Minibinder variants against a DUF4431 domain-containing protein

The target is a DUF4431 domain-containing protein from Chromobacteriaceae.

Target sequence: MSVTSAMAFDVQYGKMTGLVGTLVDQKGMDCCTNGKEKMITFPALKLDMPINVSPANNQDPDMDEMPEQGIKLMQLVLKDRDQWQAFKRWKGKRARVQCALFHATTGHHLTPVLCDVSDIRAP

Starting binder sequence: MKVEVYAKGKELTIIVETSKGRVEFRVRRKKPVSRKSFKKYVKYLVLYVFSYLEGEGILDPEVQALLEELLQ

A model of the two together, with the target as the first chain:
Amino acid sequence: MSVTSAMAFDVQYGKMTGLVGTLVDQKGMDCCTNGKEKMITFPALKLDMPINVSPANNQDPDMDEMPEQGIKLMQLVLKDRDQWQAFKRWKGKRARVQCALFHATTGHHLTPVLCDVSDIRAP
Amino acid sequence: MKVEVYAKGKELTIIVETSKGRVEFRVRRKKPVSRKSFKKYVKYLVLYVFSYLEGEGILDPEVQALLEELLQ
Repeated sequence: MSVTSAMAFDVQYGKMTGLVGTLVDQKGMDCCTNGKEKMITFPALKLDMPINVSPANNQDPDMDEMPEQGIKLMQLVLKDRDQWQAFKRWKGKRARVQCALFHATTGHHLTPVLCDVSDIRAP
Repeated sequence: MKVEVYAKGKELTIIVETSKGRVEFRVRRKKPVSRKSFKKYVKYLVLYVFSYLEGEGILDPEVQALLEELLQ
């Protein structure tokens, strides 16, 4: 008996989750800054293992937090100088990123699921 | 220096006036932003604005404080 499907983690929006992967620059179409669409480079985490993301039981029912399956790439939200410096130090390397996950709600969100970063450390 | 948030119909806009100039972040939804979800939508856009301004090296302390008020 042979099964070729990849394993994936089940995780929930809004819960702090430690995820392992490679930090990369990624290109995507941002809309809109100063009234224009443009191709930008954004910080991302390329996961070692895909994740399936679903709403938590206590989710805000007014938010569009659609379930997502097989997520392998996430835009990182880096909120200060220290987080940006950590991203740059780990870029191209495997890292463990502590994420509060959320679903894209705008044209500035370039992957379906995003990571609100709290920490970047060794895997 | 100033941070303004506008919601008109299906559009939500954040305008940031920094020491280096004015930057406008605009989004359009399929539906108008509801009153119940408005704060959460603003939060997620503000988190992007933080990341953008810091990445560009134009996040002034006064602007950071104003953005933090929006997250409360």

Every structure and binding outcome described here is a computational prediction, not a measurement.

The first candidate combines V27S and Y41L. In the starting binder, Val27 on the third strand touches target Thr106, while Tyr41 on the first helix lies against target Met63 and Thr105 and hydrogen-bonds to Asp64. With both substitutions, predicted affinity rises greatly, and this becomes the working design. Ser27 and Leu41 keep the packing, without the bond to Asp64. Binder Arg29 gains a hydrogen bond to the target's Asp62 backbone, and binder Leu47 reaches target Phe102 and Asp116. Smaller side chains may let the binder settle closer, though this comparison cannot separate their effects.

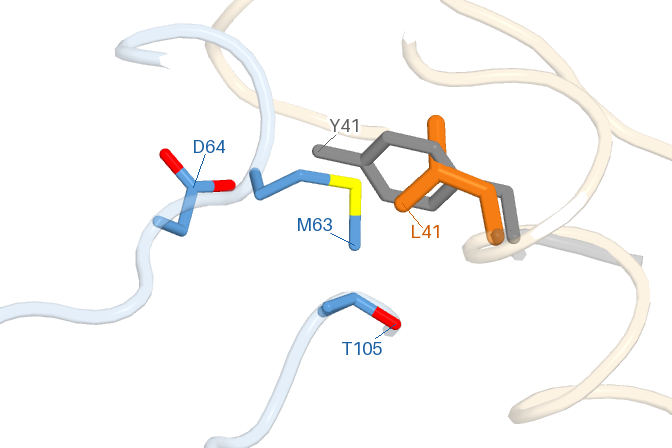
Y41L with the old side chain in gray, the new one in orange, and target Met63, Asp64 and Thr105 in blue. Here and below, any dashes link polar atoms that lie close in one sampled model; only those that persist from model to model count as bonds in the text.

L41N puts a polar amide where the binder's leucine meets target Met63 and Thr105. As far as predicted binding goes, it is detrimental, and Leu41 stays. Asn41 only grazes those residues, which suggests that the site needs a nonpolar side chain with enough reach.

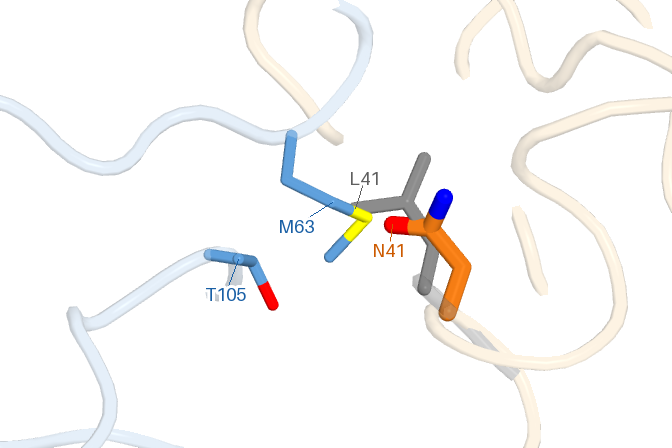
L41N beside target Met63 and Thr105.

Y44F removes the hydroxyl from binder Tyr44, a helix residue that rests on target Met63 and Phe102 and hydrogen-bonds through its backbone to His109. Computed affinity is diminished versus the working design. Phe44 keeps these contacts, although binder Ser37 parts from target Asp62. The contacts do not show why the hydroxyl matters.

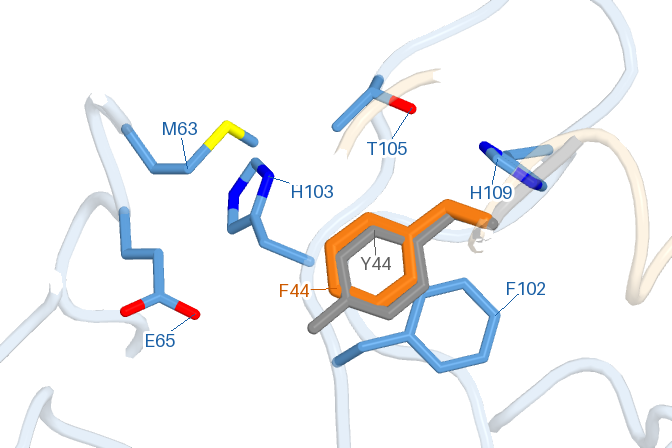
Y44F among target Met63, Phe102 and His109.

K31Q and E54D come together. Binder Lys31, in a loop, forms a salt bridge with target Asp64 and a hydrogen bond to the Pro61 backbone, while binder Glu54, on the helix, lies against target Asp80, Arg81 and Trp84. With this pair, affinity is expected to fall sharply, and neither is kept. No reliable bound arrangement emerges, so the loss could reflect the missing positive charge, the shorter acid or both.

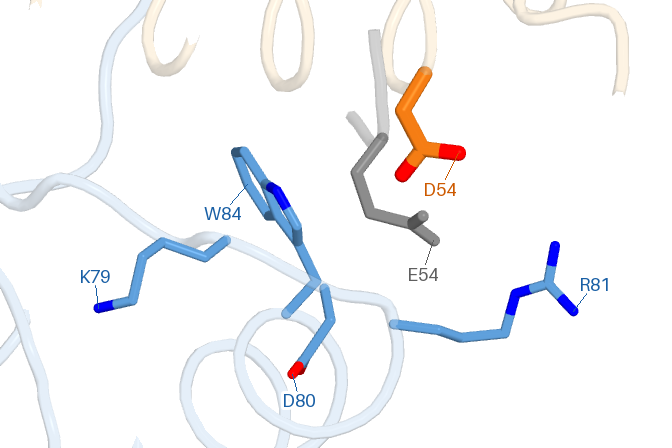
E54D near target Asp80, Arg81 and Trp84.

Y44M exchanges the binder's ring against target Met63 and Phe102 for a flexible chain. For modelled binding, this is strongly detrimental. Met44 retains both partners and adds target Thr105, and binder Lys40 pairs with target Asp60. However, binder Phe25, Ser34 and Leu41 lose their respective contacts with target His108, Asp62 and Thr105. The tyrosine may help hold the surrounding interface in position.

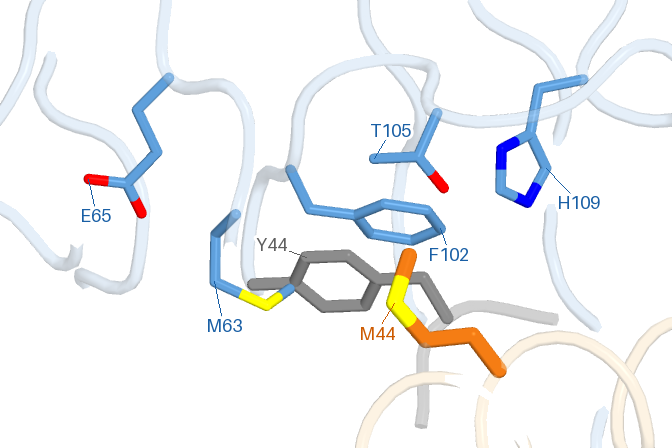
Y44M with target Met63, Phe102 and Thr105.

E54K reverses the binder's charge beside target Asp80, Arg81 and Trp84. Predicted affinity ends up far below that of the working design, which keeps Glu54. The binder can no longer be placed on the target with confidence. Repulsion from target Arg81 is a plausible cause, but there is no dependable structure to check it against.

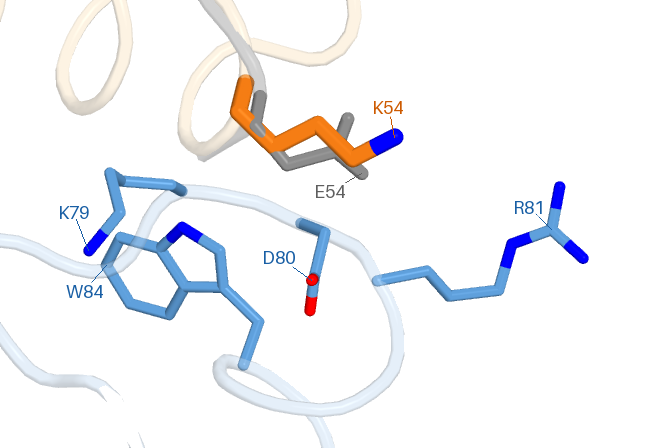
E54K near target Lys79, Asp80, Arg81 and Trp84.

S37V alters a small polar residue of the binder's helix that touches target Asp62 and Met63. With valine here, affinity is predicted to increase, and the substitution joins the working design. Val37 has the same neighbours, so the gain probably comes from offering more nonpolar surface to the methionine.

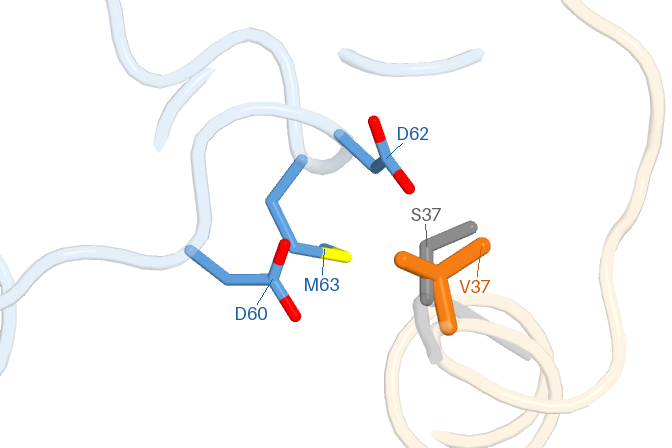
S37V beside target Asp60, Asp62 and Met63.

The next candidate pairs Y44R with L45F. Binder Tyr44 contacts target Met63, Phe102 and His109, and binder Leu45 leans on target His108. In terms of predicted binding, the pair is highly detrimental and is dropped. Arg44 still meets Met63 and Phe102 and forms a salt bridge with target Glu65, but lacks the backbone bond to His109. Phe45 remains on His108. The new charge pair apparently cannot offset a poorer fit at one or both positions.

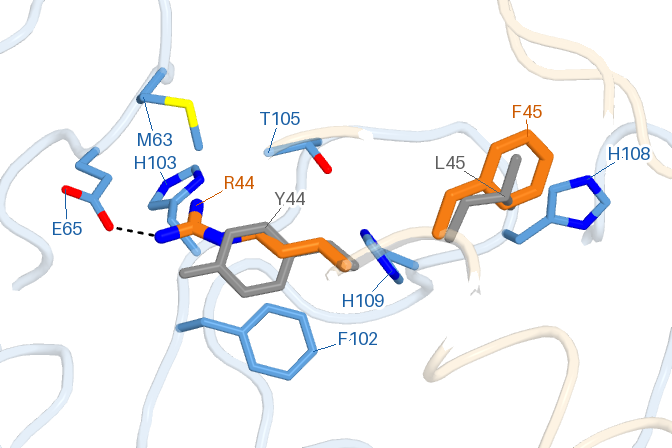
Y44R and L45F with target Met63, Glu65, Phe102, His108 and His109.

L47Y and Y52T also change the helix. Binder Leu47 sits among target Val77, Lys79, Phe102 and Asp116, and binder Tyr52 touches target Thr33. Computed affinity is greatly diminished, so the working design stands. Tyr47 keeps only Val77 and Lys79, and Thr52 has no lasting contact. Binder Ser51 loses its hold on target Val77 and the Leu78 backbone, and binder Tyr44 its bond to target His109. An oversized residue 47 could be shifting the helix, though the lost ring at 52 may also matter.

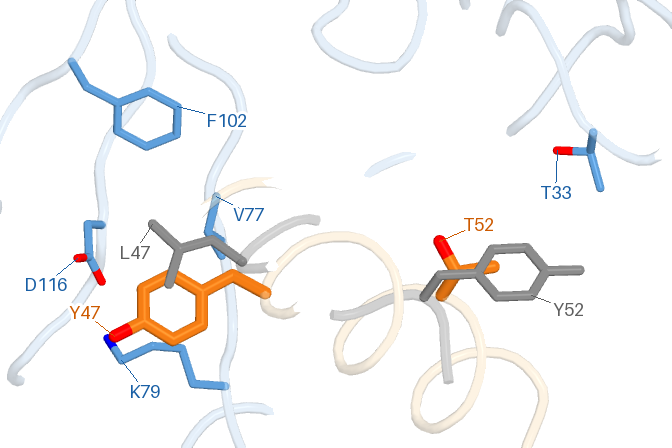
L47Y and Y52T with target Thr33, Val77, Lys79, Phe102 and Asp116.

L41F brings an aromatic ring to the binder position facing target Met63 and Thr105. In this case, affinity is expected to decrease steeply. Phe41 leaves both for target Thr106. Binder Tyr44 loses its bond to target His109, and binder Leu47 separates from target Phe102 and Asp116. The ring seems too bulky for the space that leucine fills.

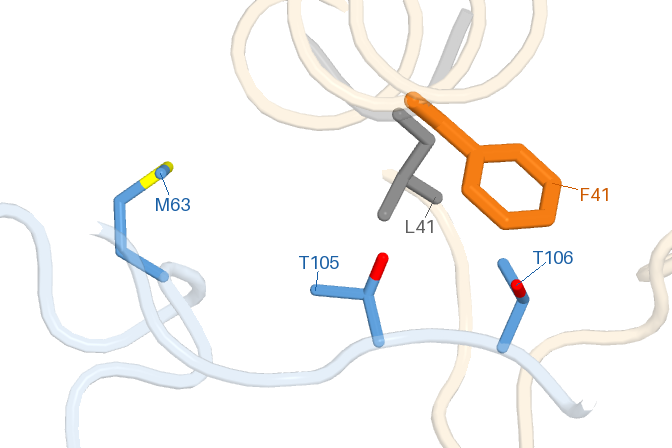
L41F beside target Met63, Thr105 and Thr106.

L41Y restores the starting residue at that same site against target Met63 and Thr105. Where modelled binding is concerned, it is very detrimental, and Leu41 stays. Tyr41 touches only Thr105, binder Tyr44 loses target Met63 and His109, and binder Phe25 loses target His108. Crowding is again the likely cause. Because Ser27 is unchanged here, the result suggests that leucine contributes to the first candidate's gain.

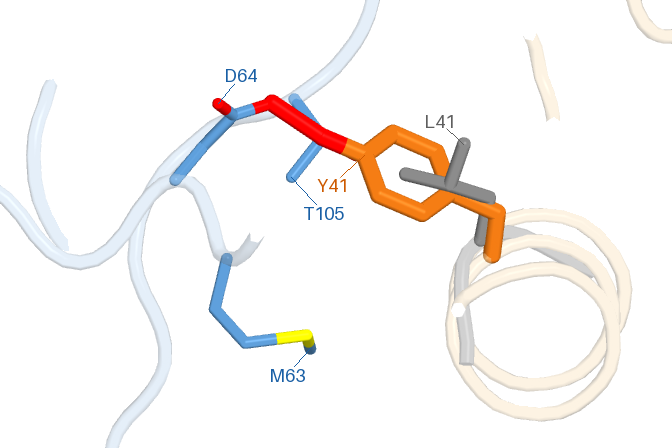
L41Y beside target Met63, Asp64 and Thr105.

F25V and Y48I shrink two binder aromatics that contact target His108, one from the strand and one from the helix. Tyr48 also hydrogen-bonds to target Asp30. Predicted affinity is much reduced relative to the working design. Both new residues touch His108, Ile48 adds target His109, and binder Arg22 gains a backbone bond to target Asn34. Yet the Asp30 bond disappears, as do the links from binder Arg26, Tyr44 and Leu45 to target Cys32, His109 and His108, respectively. Either ring, or both, may brace this region.

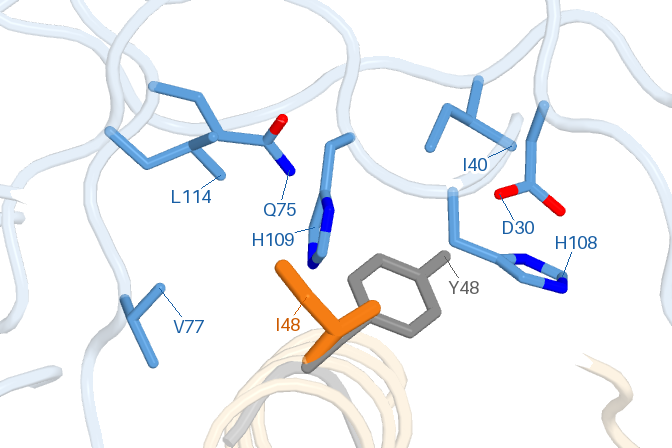
Y48I with target Asp30, His108 and His109.

K40Q and L45H change binder Lys40, which lies along target Met63, and binder Leu45, which meets target His108. With the two together, affinity is predicted to decrease, and neither is adopted. Gln40 and His45 keep the same partners, so the contacts neither explain the loss nor assign it to one substitution.

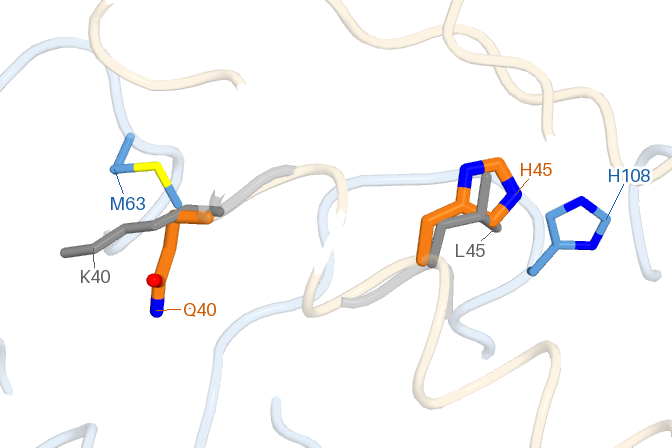
K40Q and L45H with target Met63 and His108.

V23Y enlarges a binder strand residue that only brushes target Thr33 and Asn34. For computed binding, it is severely detrimental. Tyr23 makes just a glancing contact with Asn34. So small an interface change explains little, and the ring may instead disturb the binder's own fold.

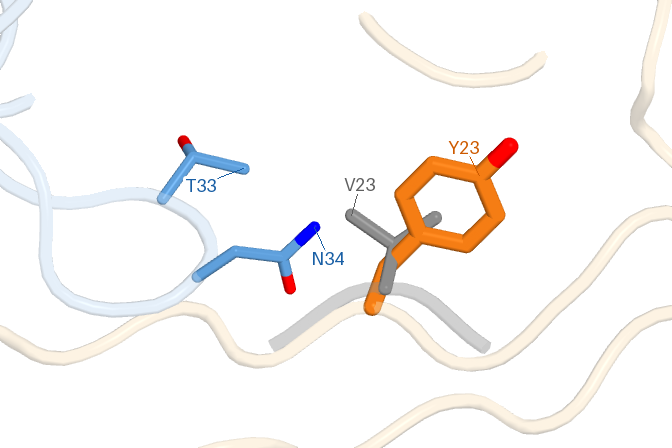
V23Y near target Thr33 and Asn34.

F50L replaces the ring that the binder's helix sets against target Lys79. Predicted affinity improves over the working design, and Leu50 is carried forward. It touches the same lysine. Leucine may suit the hydrocarbon part of that side chain better, although the contacts show no clear difference.

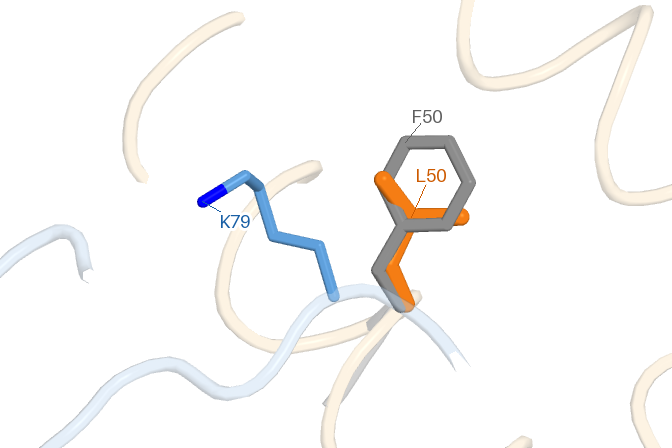
F50L beside target Lys79.

L47F enlarges the binder residue nestled among target Val77, Lys79, Phe102 and Asp116. With phenylalanine here, affinity is expected to decline. Phe47 reaches all the same residues, so the cost may lie in how a flat, larger ring fits between them.

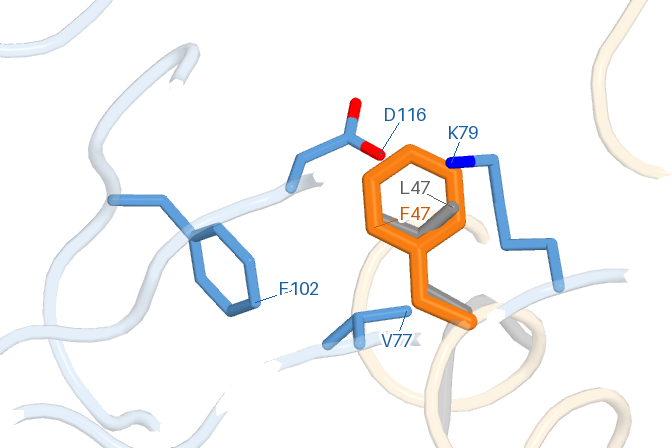
L47F among target Val77, Lys79, Phe102 and Asp116.

F25I is paired with R29E. Binder Phe25 rests on target Thr33 and His108, while binder Arg29, in a loop, forms a salt bridge with target Asp64 and a hydrogen bond to the Asp62 backbone. As far as predicted binding goes, the pair is strongly detrimental. Ile25 keeps its partners, but Glu29 loses both interactions and merely skims target Thr105 and Thr106. Binder Tyr44 gains target Thr105 but loses His109, and binder Lys31 and Leu45 lose their links to target Pro61 and His108. An acid is probably repelled by the target's acidic loop, though F25I may share the responsibility.

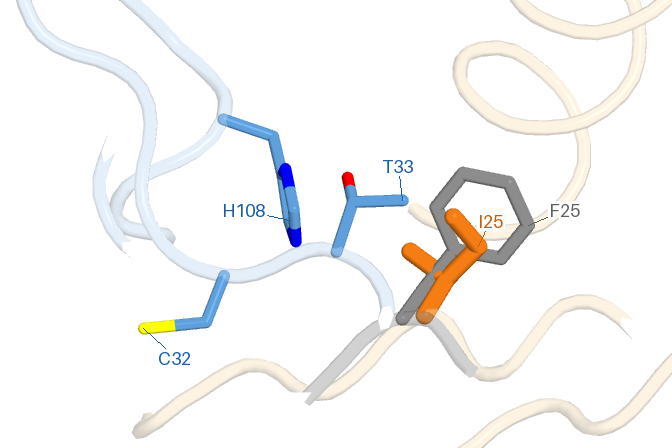
F25I with target Cys32, Thr33 and His108.

L47V shortens the binder side chain that spans target Val77, Lys79, Phe102 and Asp116. Modelled affinity is lower than in the working design, so Leu47 remains. Val47 no longer reaches Asp116. Taken with the aromatic variants, this suggests a site sized for leucine.

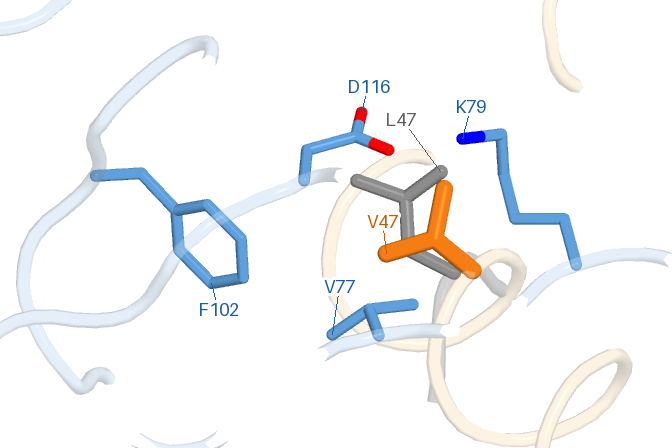
L47V among target Val77, Lys79, Phe102 and Asp116.

V37Y places a large ring where the binder's valine touches target Asp62 and Met63. With this substitution, predicted affinity stays about the same, and Val37 is retained. Tyr37 keeps those contacts and also touches and hydrogen-bonds to target Asp60, while binder Leu41 loses Met63. The gain and loss may cancel.

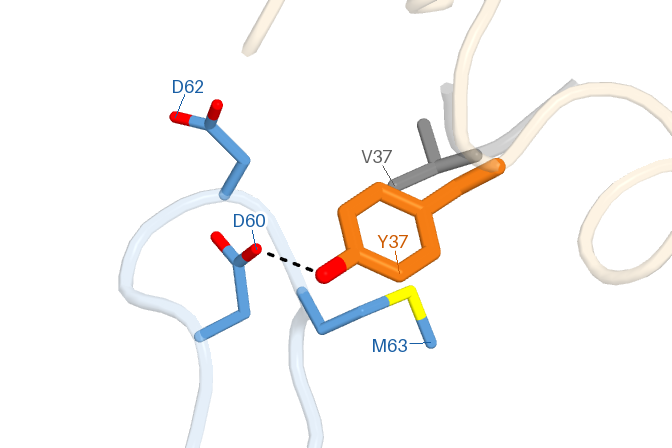
V37Y beside target Asp60, Asp62 and Met63.

The best design overall carries V27S, S37V, Y41L and F50L. It has a confidently modelled interface and is predicted to bind far better than the start.

Final binder sequence: MKVEVYAKGKELTIIVETSKGRVEFRSRRKKPVSRKVFKKLVKYLVLYVLSYLEGEGILDPEVQALLEELLQ

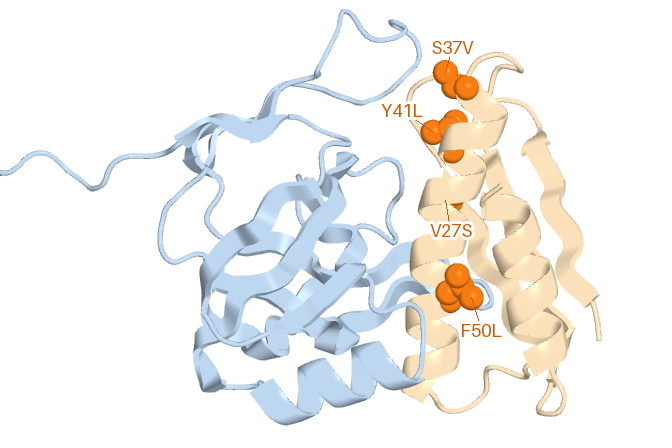
The final complex, with the target in pale blue, the binder in pale orange and side chains that differ from the start as orange spheres.

The predictions favor a binder that engages this target with both a strand and a helix. On the strand, binder Glu24 and Arg26 pair backbone to backbone with target Asn34 and Cys32. Binder Phe25, Leu45 and Tyr48 gather around target His108, with Tyr48 also bonding to Asp30, although these three are changed only in paired substitutions. On the helix, the preferred side chains are leucine at 41 against target Met63 and Thr105, tyrosine at 44 against Met63 and Phe102, leucine at 47 reaching from Val77 to Asp116, and leucine at 50 against Lys79. Binder position 37 does about equally well with valine or tyrosine. The favored designs also keep binder Arg29 and Lys31 beside the target's acidic loop, and binder Glu54 beside target Arg81 and Trp84.

The predictions argue against aromatic rings or asparagine at binder position 41, phenylalanine or valine at 47, tyrosine at 23, lysine at 54, and giving up Tyr44. An added salt bridge or hydrogen bond does not ensure a predicted gain, particularly when neighbouring contacts are lost along with it.